Substitutions in a minibinder against a tail assembly chaperone

The target was a tail assembly chaperone from Ktedonobacteraceae, or possibly one domain of that protein.

Target sequence: MSEQFLFDDFFVAQDASDEGELIEVEINDRLVPVYIKRGLSFEDKAAAKAVGVKQRVKPNGEVEIVSMDEAAFAVELLYRCIVSWPFVYSSGRKVPVSRENIRLMLSEGAEAVAQVLLQRINKKREAKQPFTTPSE

Its site combined helices with a stretch of strand. The target's V53, I65, M68, F73, L118 and I121 offered nonpolar surface, alongside acidic residues such as E62, E70 and E111 and basic ones such as K45, K49, K58 and R125. The binder, an 86-residue helical miniprotein, met this site mainly through its first and third helices.

Starting binder sequence: SRRRRRRRFIKFVAVKAFNDFQEAVKELGAEDDEEAVEELFEEYLEKYAEKVAEELGDDDDEDYQKFIMFFYFLYFFVFDDDDDDD

Predicted starting complex, target first:
């Protein structure tokens, strides 16, 4: 009698109902409440990295960054991070969180959200290190 | 426009600074020494942020903060291989 390989014994169920963490982002002098994922998965981070820079391979085989596409990076990062946002059309219908709608955001708004996300990544990095700065 | 030209300059400096930082990491053989990499990162961040402030004038903190943001974007791209969260 062969044993079954049940999904529940080998996999973790995804929490599709997680509302995320509330952040407030200042866009055009207004505080906009946005819910973001509590953490990014490996796939989310890899997707954002894949779109973010242009590289070349030098003759010696080394990789050099030629330029960065910070807009593409920000769009993908926001798409992967945002659980919900409060934007509505004039009809009252909710604006879906999509790459297309993120690309339509005013650049100041998209950058403001991306900056908050980067600050959270930096806080996580700082917390991992024993960081105690003497005052004055 | 002037604003768009300033953004291109800041981005150019961030890419150049980051490539120089990566070369310094390789020259020291520090690729696997997380603490050494972070010390070099902070050194290059501070040095080139001051250069940006001198070149663009010290009257626009947004440009200065944009350099910092761009430099962290590149760092996240290259050195954030932390895939143990979530």
């Amino acid at each position: 009698m062969s044993e079954q390989f049940l999904f529940d014994d080998f996999f973790v169920a995804q929490d599709a109902s997680d509302e995320g963490e509330l952040i407030e982002v200042e866009i055009n002098d207004r505080l906009v409440p946005v819910y973001i994922k509590r953490g990014l998965s490996f796939e989310d981070k890899a997707a954002a990295k894949a779109v973010g820079v242009k590289q070349r391979v030098k003759p010696n085989g080394e990789v050099e960054i030629v330029s960065m596409d910070e807009a593409a990076f920000a769009v993908e990062l926001l798409y992967r991070c945002i659980v919900s946002w409060p934007f509505v059309y004039s009809s009252g219908r909710k604006v879906p969180v999509s790459r297309e709608n993120i690309r339509l955001m005013l650049s100041e708004g998209a950058e403001a959200v991306a900056q908050v996300l980067l600050q959270r990544i930096n806080k996580k990095r700082e917390a991992k290190q024993p960081f105690t700065t003497p005052s004055e | 426009s002037r604003r768009r030209r300033r953004r291109r300059f800041i981005k150019f400096v961030a890419v150049k600074a980051f490539n120089d930082f990566q070369e310094a990491v390789k020259e020291l053989g520090a690729e696997d020494d997380e603490e050494a990499v972070e010390e070099l990162f902070e050194e290059y961040l501070e040095k080139y942020a001051e250069k940006v402030a001198e070149e663009l004038g010290d009257d626009d903190d947004e440009d200065y903060q944009k350099f910092i943001m761009f430099f962290y974007f590149l760092y996240f791209f290259v050195f954030d291989d932390d895939d143990d969260d979530d």

However plausible they seem, all structures and binding effects here were computed, not measured. Each candidate was made from, and compared with, the best design so far, called the baseline.

Candidate 1. When F to M at position 77 was applied to the binder's third helix, predicted binding went up. The phenylalanine had rested against the target's K49, V53 and Q55. Methionine kept K49 and V53, gave up Q55 and reached the target's G52 and F73. Its flexible chain may have fitted this nonpolar patch better than a rigid ring, although the pose also shifted. The substitution was carried forward.

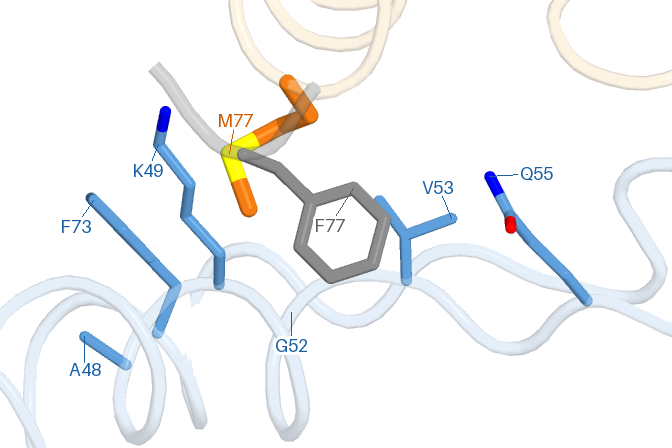
F to M at position 77 near the target's K49, G52, V53 and F73, with the old side chain gray, the new one orange and target residues blue. The close-ups each come from a single predicted structure, whose polar contacts are dashed; some don't hold up in repeat predictions, and the text doesn't count them.

Candidate 2. The variant with K to A at position 26 and F to L at position 76 behaved as a weaker binder in the prediction. In the first helix, alanine lost the lysine's salt bridge to the target's E62. In the third, leucine met the target's I121, whereas phenylalanine had only grazed R125. The binder moved, and its M77 left the target's K49. Either substitution could have been responsible, and neither was kept.

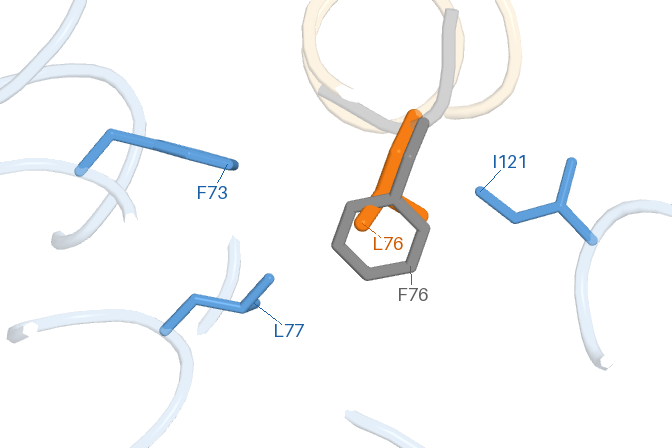
F to L at position 76 near the target's F73, L77 and I121, with the old binder laid onto the new pose.

Candidate 3. The binder carrying F to I at position 73 underperformed the baseline in modelled binding. This third-helix side chain still touched the target's M68 and F73 but lost E70, and in the shifted pose the binder's D80 lost its salt bridge to the target's K49. Isoleucine, shorter and branched near the backbone, probably lacked the reach to span the patch.

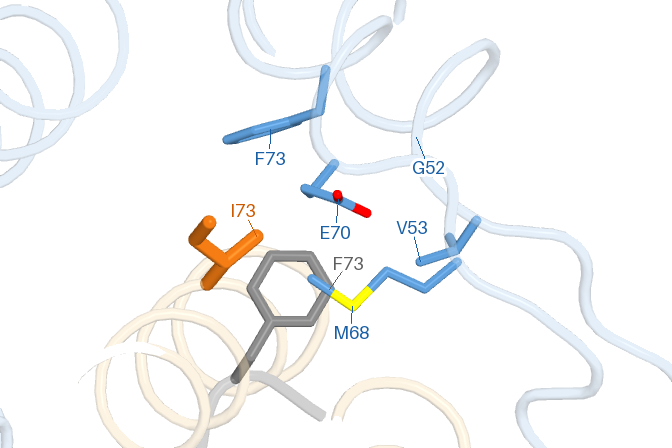
F to I at position 73, with the target's M68, E70 and F73.

Candidate 4. With K to W at position 11 and K to H at position 26, the binder was expected to bind far worse. These first-helix lysines had formed salt bridges with the target's E70 and E62, respectively. The variant could not be placed reliably, so its contacts were unknown. Losing positive charge opposite acidic residues was a plausible cause, but the substitutions could not be judged separately.

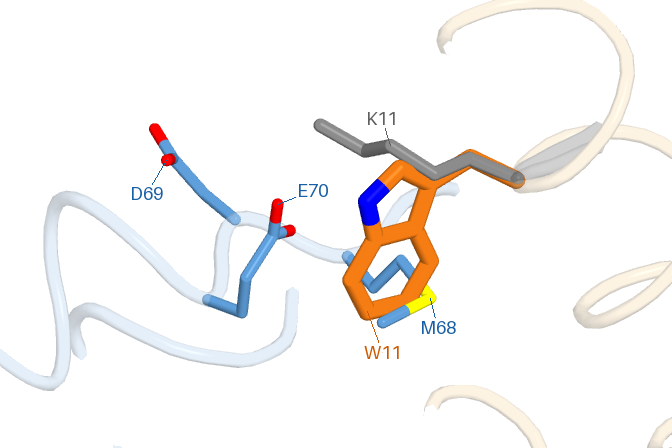
K to W at position 11 near the target's M68, D69 and E70, with the variant laid onto the earlier design's pose.

Candidate 5. When E to N at position 23 was applied, predicted binding stayed about flat. The first-helix glutamate had sat near the target's like-charged E62, while neutral asparagine only brushed K58 and E62. Removing that apparent repulsion brought no clear benefit, and the baseline stood.

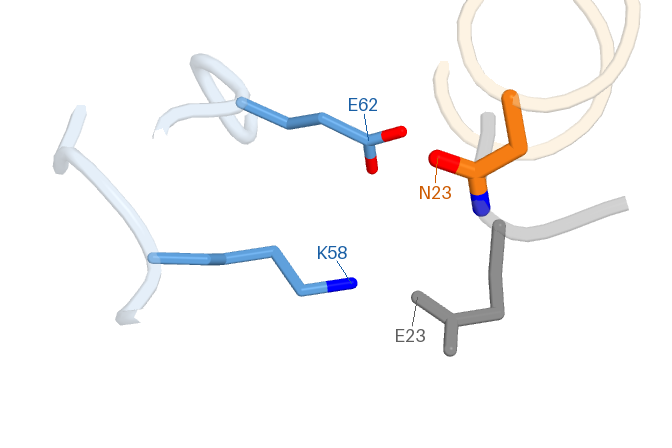
E to N at position 23, with the target's K58 and E62.

Candidate 6. The variant with K to R at position 11 behaved as an improved binder in the model. Like lysine, arginine lay against the target's M68 and formed a salt bridge with E70. Its broad guanidinium group can donate several hydrogen bonds, which may have suited the carboxylate better. The pose also adjusted, bringing the binder's R7, M69 and F73 against the target's E70, E111 and L118, respectively. This became the baseline.

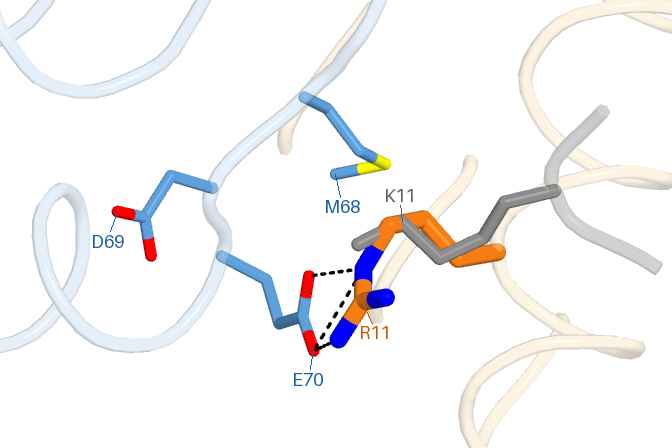
K to R at position 11, with the target's M68, D69 and E70.

Candidate 7. The binder carrying M to L at position 69 fell far below the baseline in predicted binding. The third-helix methionine had leaned on the target's E111, and no trustworthy arrangement emerged with leucine. The contacts did not explain so large an effect from so conservative a substitution, and methionine stayed.

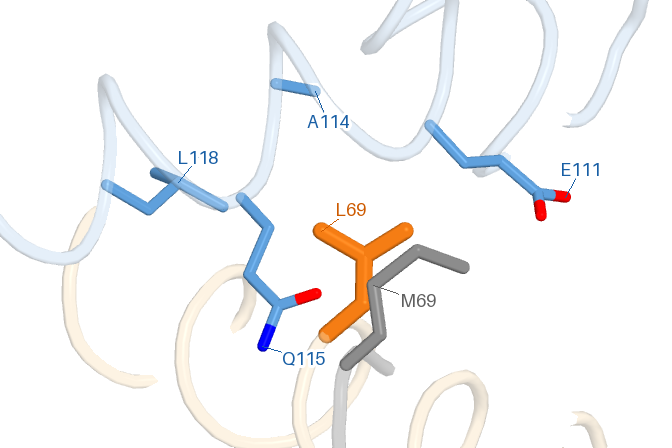
M to L at position 69, with the target's E111, A114, Q115 and L118.

Candidate 8. With R to Y at position 11 alone, the binder was computed to bind far worse. Arginine had covered the target's M68 and paired with E70, whereas the tyrosine variant had no dependable pose. A rigid, neutral ring could not supply that salt bridge, which suggested that tryptophan at this position had also contributed to the result for candidate 4.

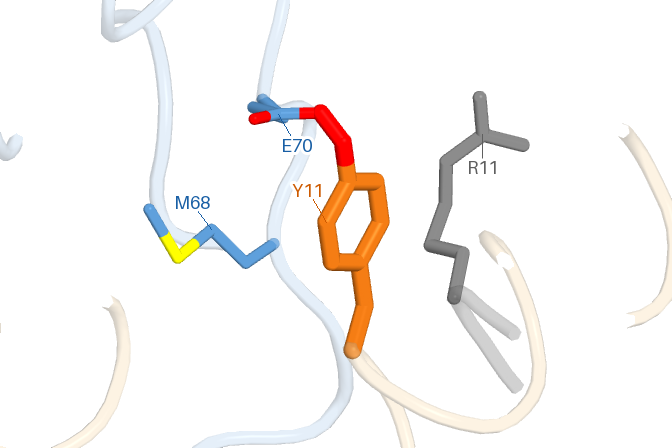
R to Y at position 11, with the target's M68 and E70.

Candidate 9. When E to D at position 38 and F to L at position 70 were applied, predicted binding went down. In the second helix, the shorter aspartate lost the salt bridge to the target's R125 and touched K128 instead. In the third, leucine retained phenylalanine's partners, the target's M68 and E70. The pose shifted, and the binder's R7 lost its salt bridge to the target's E111. Weaker charge pairing or the smaller nonpolar side chain could have mattered. Neither substitution was kept.

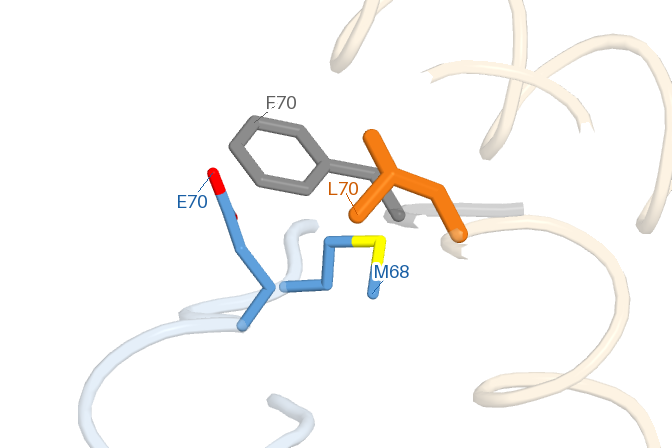
F to L at position 70, with the target's M68 and E70.

Candidate 10. The variant with Y to D at position 72 and F to M at position 73 behaved as a better binder in the prediction. Tyrosine had only skimmed the target's L118 and N122, and aspartate made no lasting contact. Methionine kept the target's E70, F73 and L118 while exchanging A114 for M68. Being long and unbranched, it may have spanned a surface that isoleucine could not. Neither third-helix substitution could take sole credit, and both were carried forward.

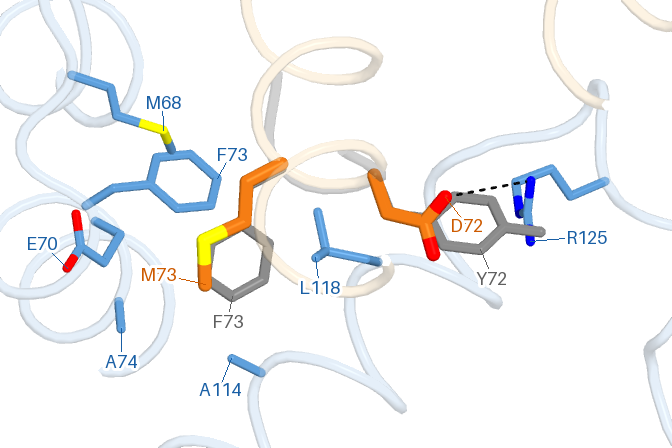
Y to D at position 72 and F to M at position 73, with target residues including M68, E70, F73, L118 and R125.

Candidate 11. The binder carrying R to Q at position 11 trailed the baseline in modelled binding. Glutamine still lay against the target's M68 and formed hydrogen bonds to its backbone and to E70, but arginine's salt bridge was gone. Hydrogen bonding alone apparently could not replace the positive charge.

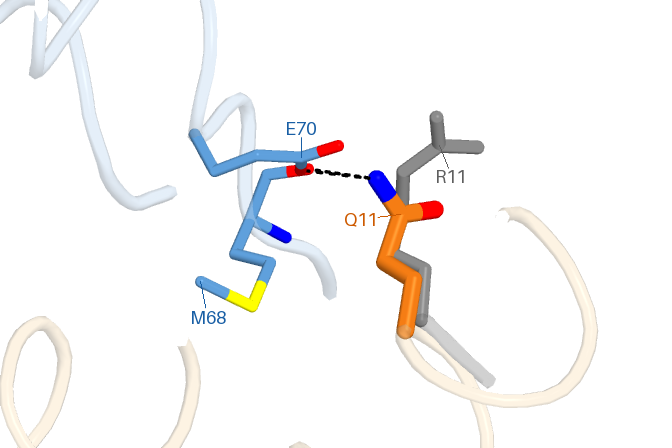
R to Q at position 11, with the target's M68 and E70.

Candidate 12. With L to K at position 74, the binder was expected to bind far worse. The third-helix leucine had nestled against the target's I65 and M68, and the lysine variant found no reliable placement. Burying a charge against these nonpolar side chains would mean stripping away its water with little in return, the likely reason for the loss.

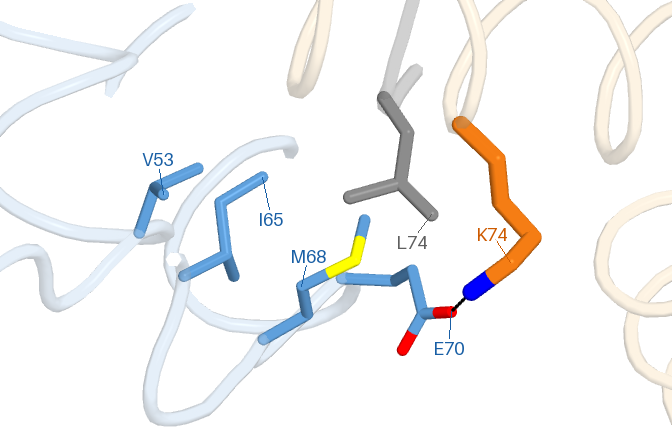
L to K at position 74, with the target's V53, I65, M68 and E70.

Candidate 13. When R to K at position 11 and D to P at position 85 were applied, predicted binding dropped. Lysine preserved the contacts with the target's M68 and E70, including the salt bridge, and position 85 in the tail had no stable contact before or after. The contacts thus offered no explanation. The result agreed with the preference for arginine in candidate 6, though proline may also have contributed.

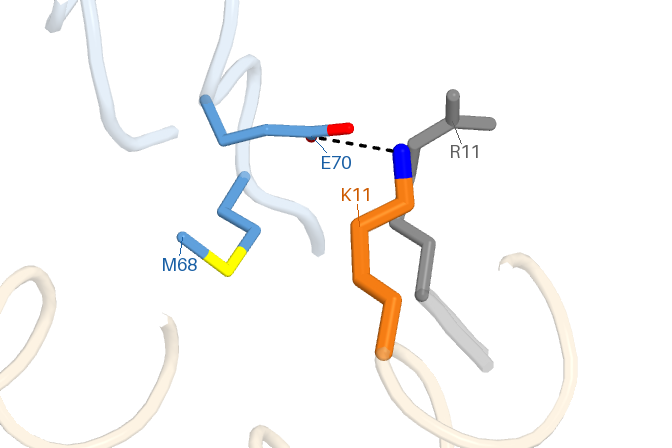
R to K at position 11, with the target's M68 and E70.

Candidate 14. The variant with D to S at position 85 behaved about like the baseline in predicted binding. Neither side chain engaged the target consistently, so the charge at this tail position seemed to matter little. Aspartate was retained.

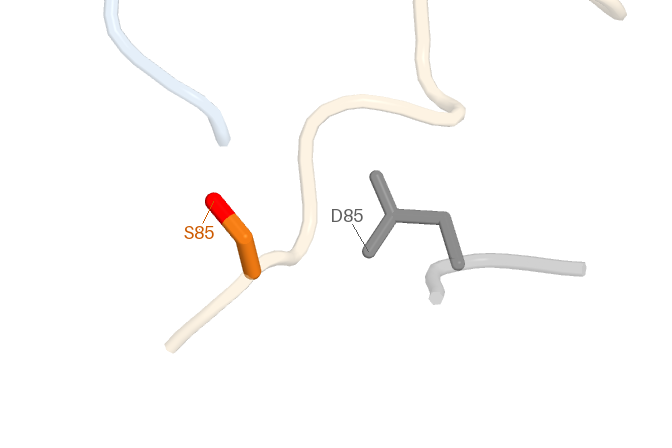
D to S at position 85, with the old binder laid onto the new pose and no target residue close enough to be drawn.

Candidate 15. The binder carrying E to Y at position 34 roughly matched the baseline in modelled binding. This second-helix position held no steady target contact with either residue. Salt bridges appeared elsewhere, from the binder's R3 and D82 to the target's E108 and K45, respectively, but brought no clear gain. The baseline stood.

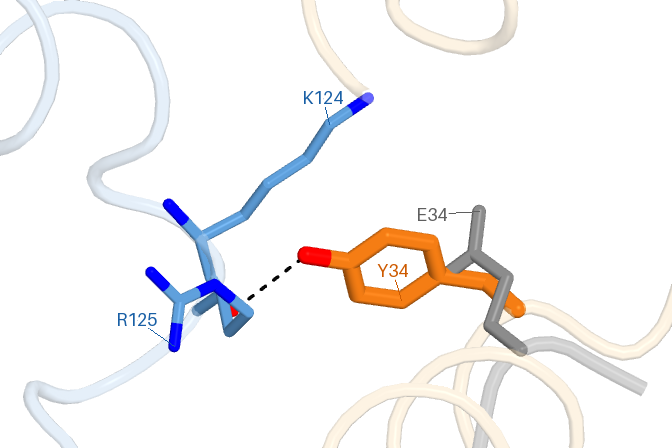
E to Y at position 34, with the target's K124 and R125.

Candidate 16. With F to L at position 41, the binder was predicted to bind worse. In the second helix, leucine touched the target's R125 where phenylalanine had made no consistent contact, and the binder's R3 paired with the target's E108. These added contacts did not explain the decline. The ring may have helped support the binder's own fold, and it was retained.

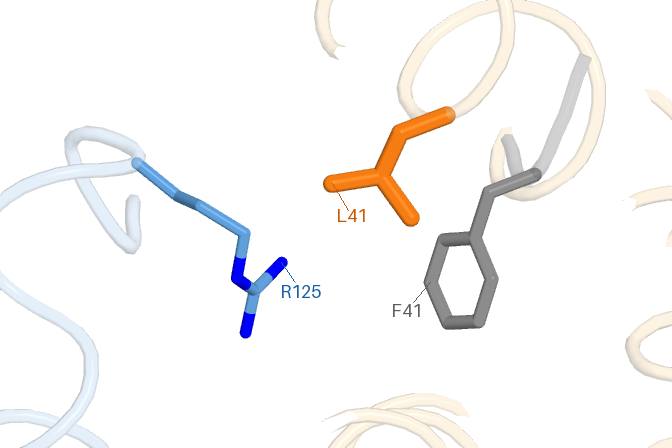
F to L at position 41, with the target's R125.

Candidate 17. When D to E at position 85 was applied, predicted binding stayed about level. The longer acid found no lasting partner on the target either, consistent with a position outside the working interface. It was not adopted.

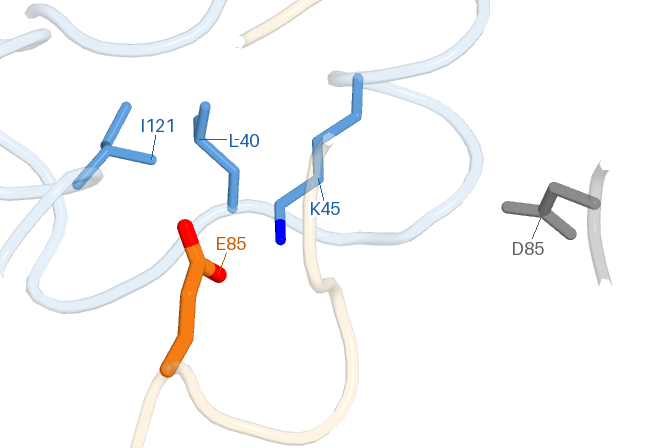
D to E at position 85, with the target's L40, K45 and I121 and the old binder laid onto the new pose.

Candidate 18. The variant with E to R at position 23 and M to L at position 69 behaved as an improved binder in the model. Arginine removed the repulsion with the target's E62, but replaced a salt bridge to K58 with a like-charge approach. Leucine kept methionine's contact with the target's E111 and added Q115. The same leucine had fared very poorly in candidate 7, so its effect apparently depended on context, perhaps the new residues at binder positions 72 and 73 or the accompanying arginine. Credit could not be divided, and both substitutions were carried forward.

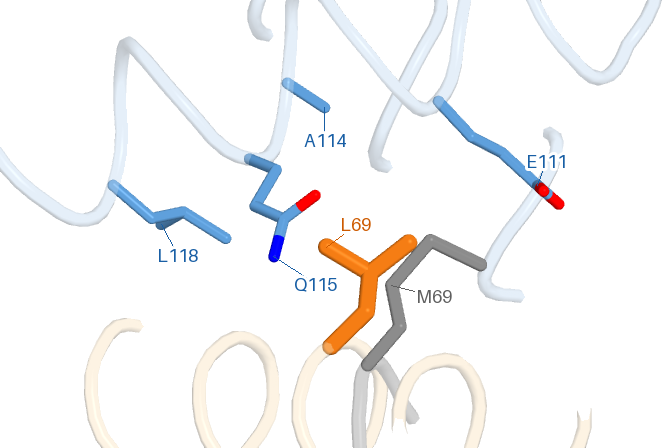
M to L at position 69, with the target's E111, A114, Q115 and L118.

Candidate 19. The binder carrying K to H at position 26 and L to V at position 69 underperformed the baseline in predicted binding. Histidine rested against the target's E62, which lysine had only grazed in this baseline. Valine kept the target's Q115 but lost E111. Its shorter reach was a plausible cause, although histidine could not be excluded. Neither was kept.

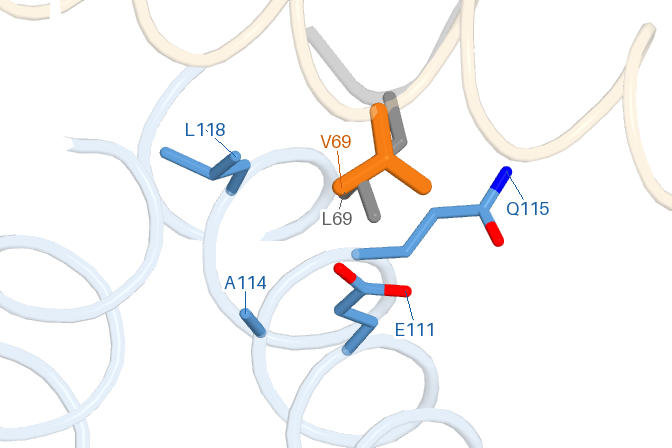
L to V at position 69, with the target's E111, A114, Q115 and L118.

Candidate 18 was the best design overall, with a confidently modelled interface and far better predicted binding than the start. It carried K to R at position 11, E to R at 23, M to L at 69, Y to D at 72, F to M at 73 and F to M at 77.

Final binder sequence: SRRRRRRRFIRFVAVKAFNDFQRAVKELGAEDDEEAVEELFEEYLEKYAEKVAEELGDDDDEDYQKFILFFDMLYFMVFDDDDDDD

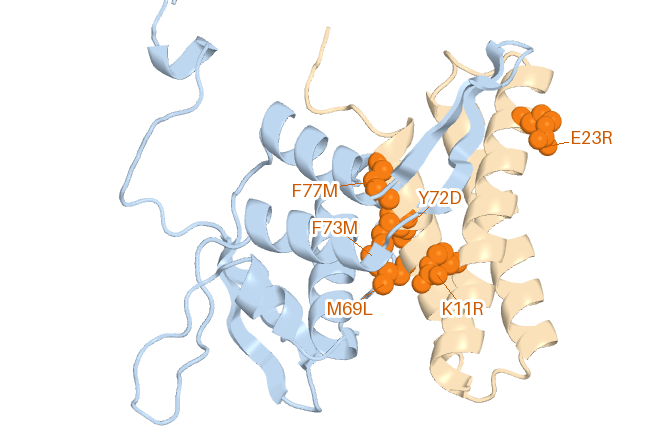
The whole final complex, with the target pale blue, the binder pale orange and side chains that differ from the start as orange spheres.

The predictions favored a nonpolar center on the binder's third helix. That meant methionine at 77 against the target's K49, G52, V53 and F73, and leucine at 74 against the target's I65 and M68. Methionine at 73, adopted together with aspartate at 72, reached from the target's M68 to L118. Phenylalanines at 70 and 76 and leucine at 69 extended this face, though the last was favored only in context. From the first helix, V15 and F18 covered the target's I65, and N19 hydrogen-bonded to its backbone.

Around that center, the predictions favored complementary charges, most clearly arginine at binder position 11 opposite the target's E70. In the final model, the binder's R7 paired with the target's E70 and E111, K66 with E111, D72 with R125 and D82 with K45, though none of these pairings was tested in isolation. Binder positions 34 and 85 tolerated the single substitutions tried. The choices to avoid, by these predictions, were an aromatic or neutral residue at 11, a buried charge at 74, a short branched side chain at 73 and possibly 69, and leucine in place of phenylalanine at 41.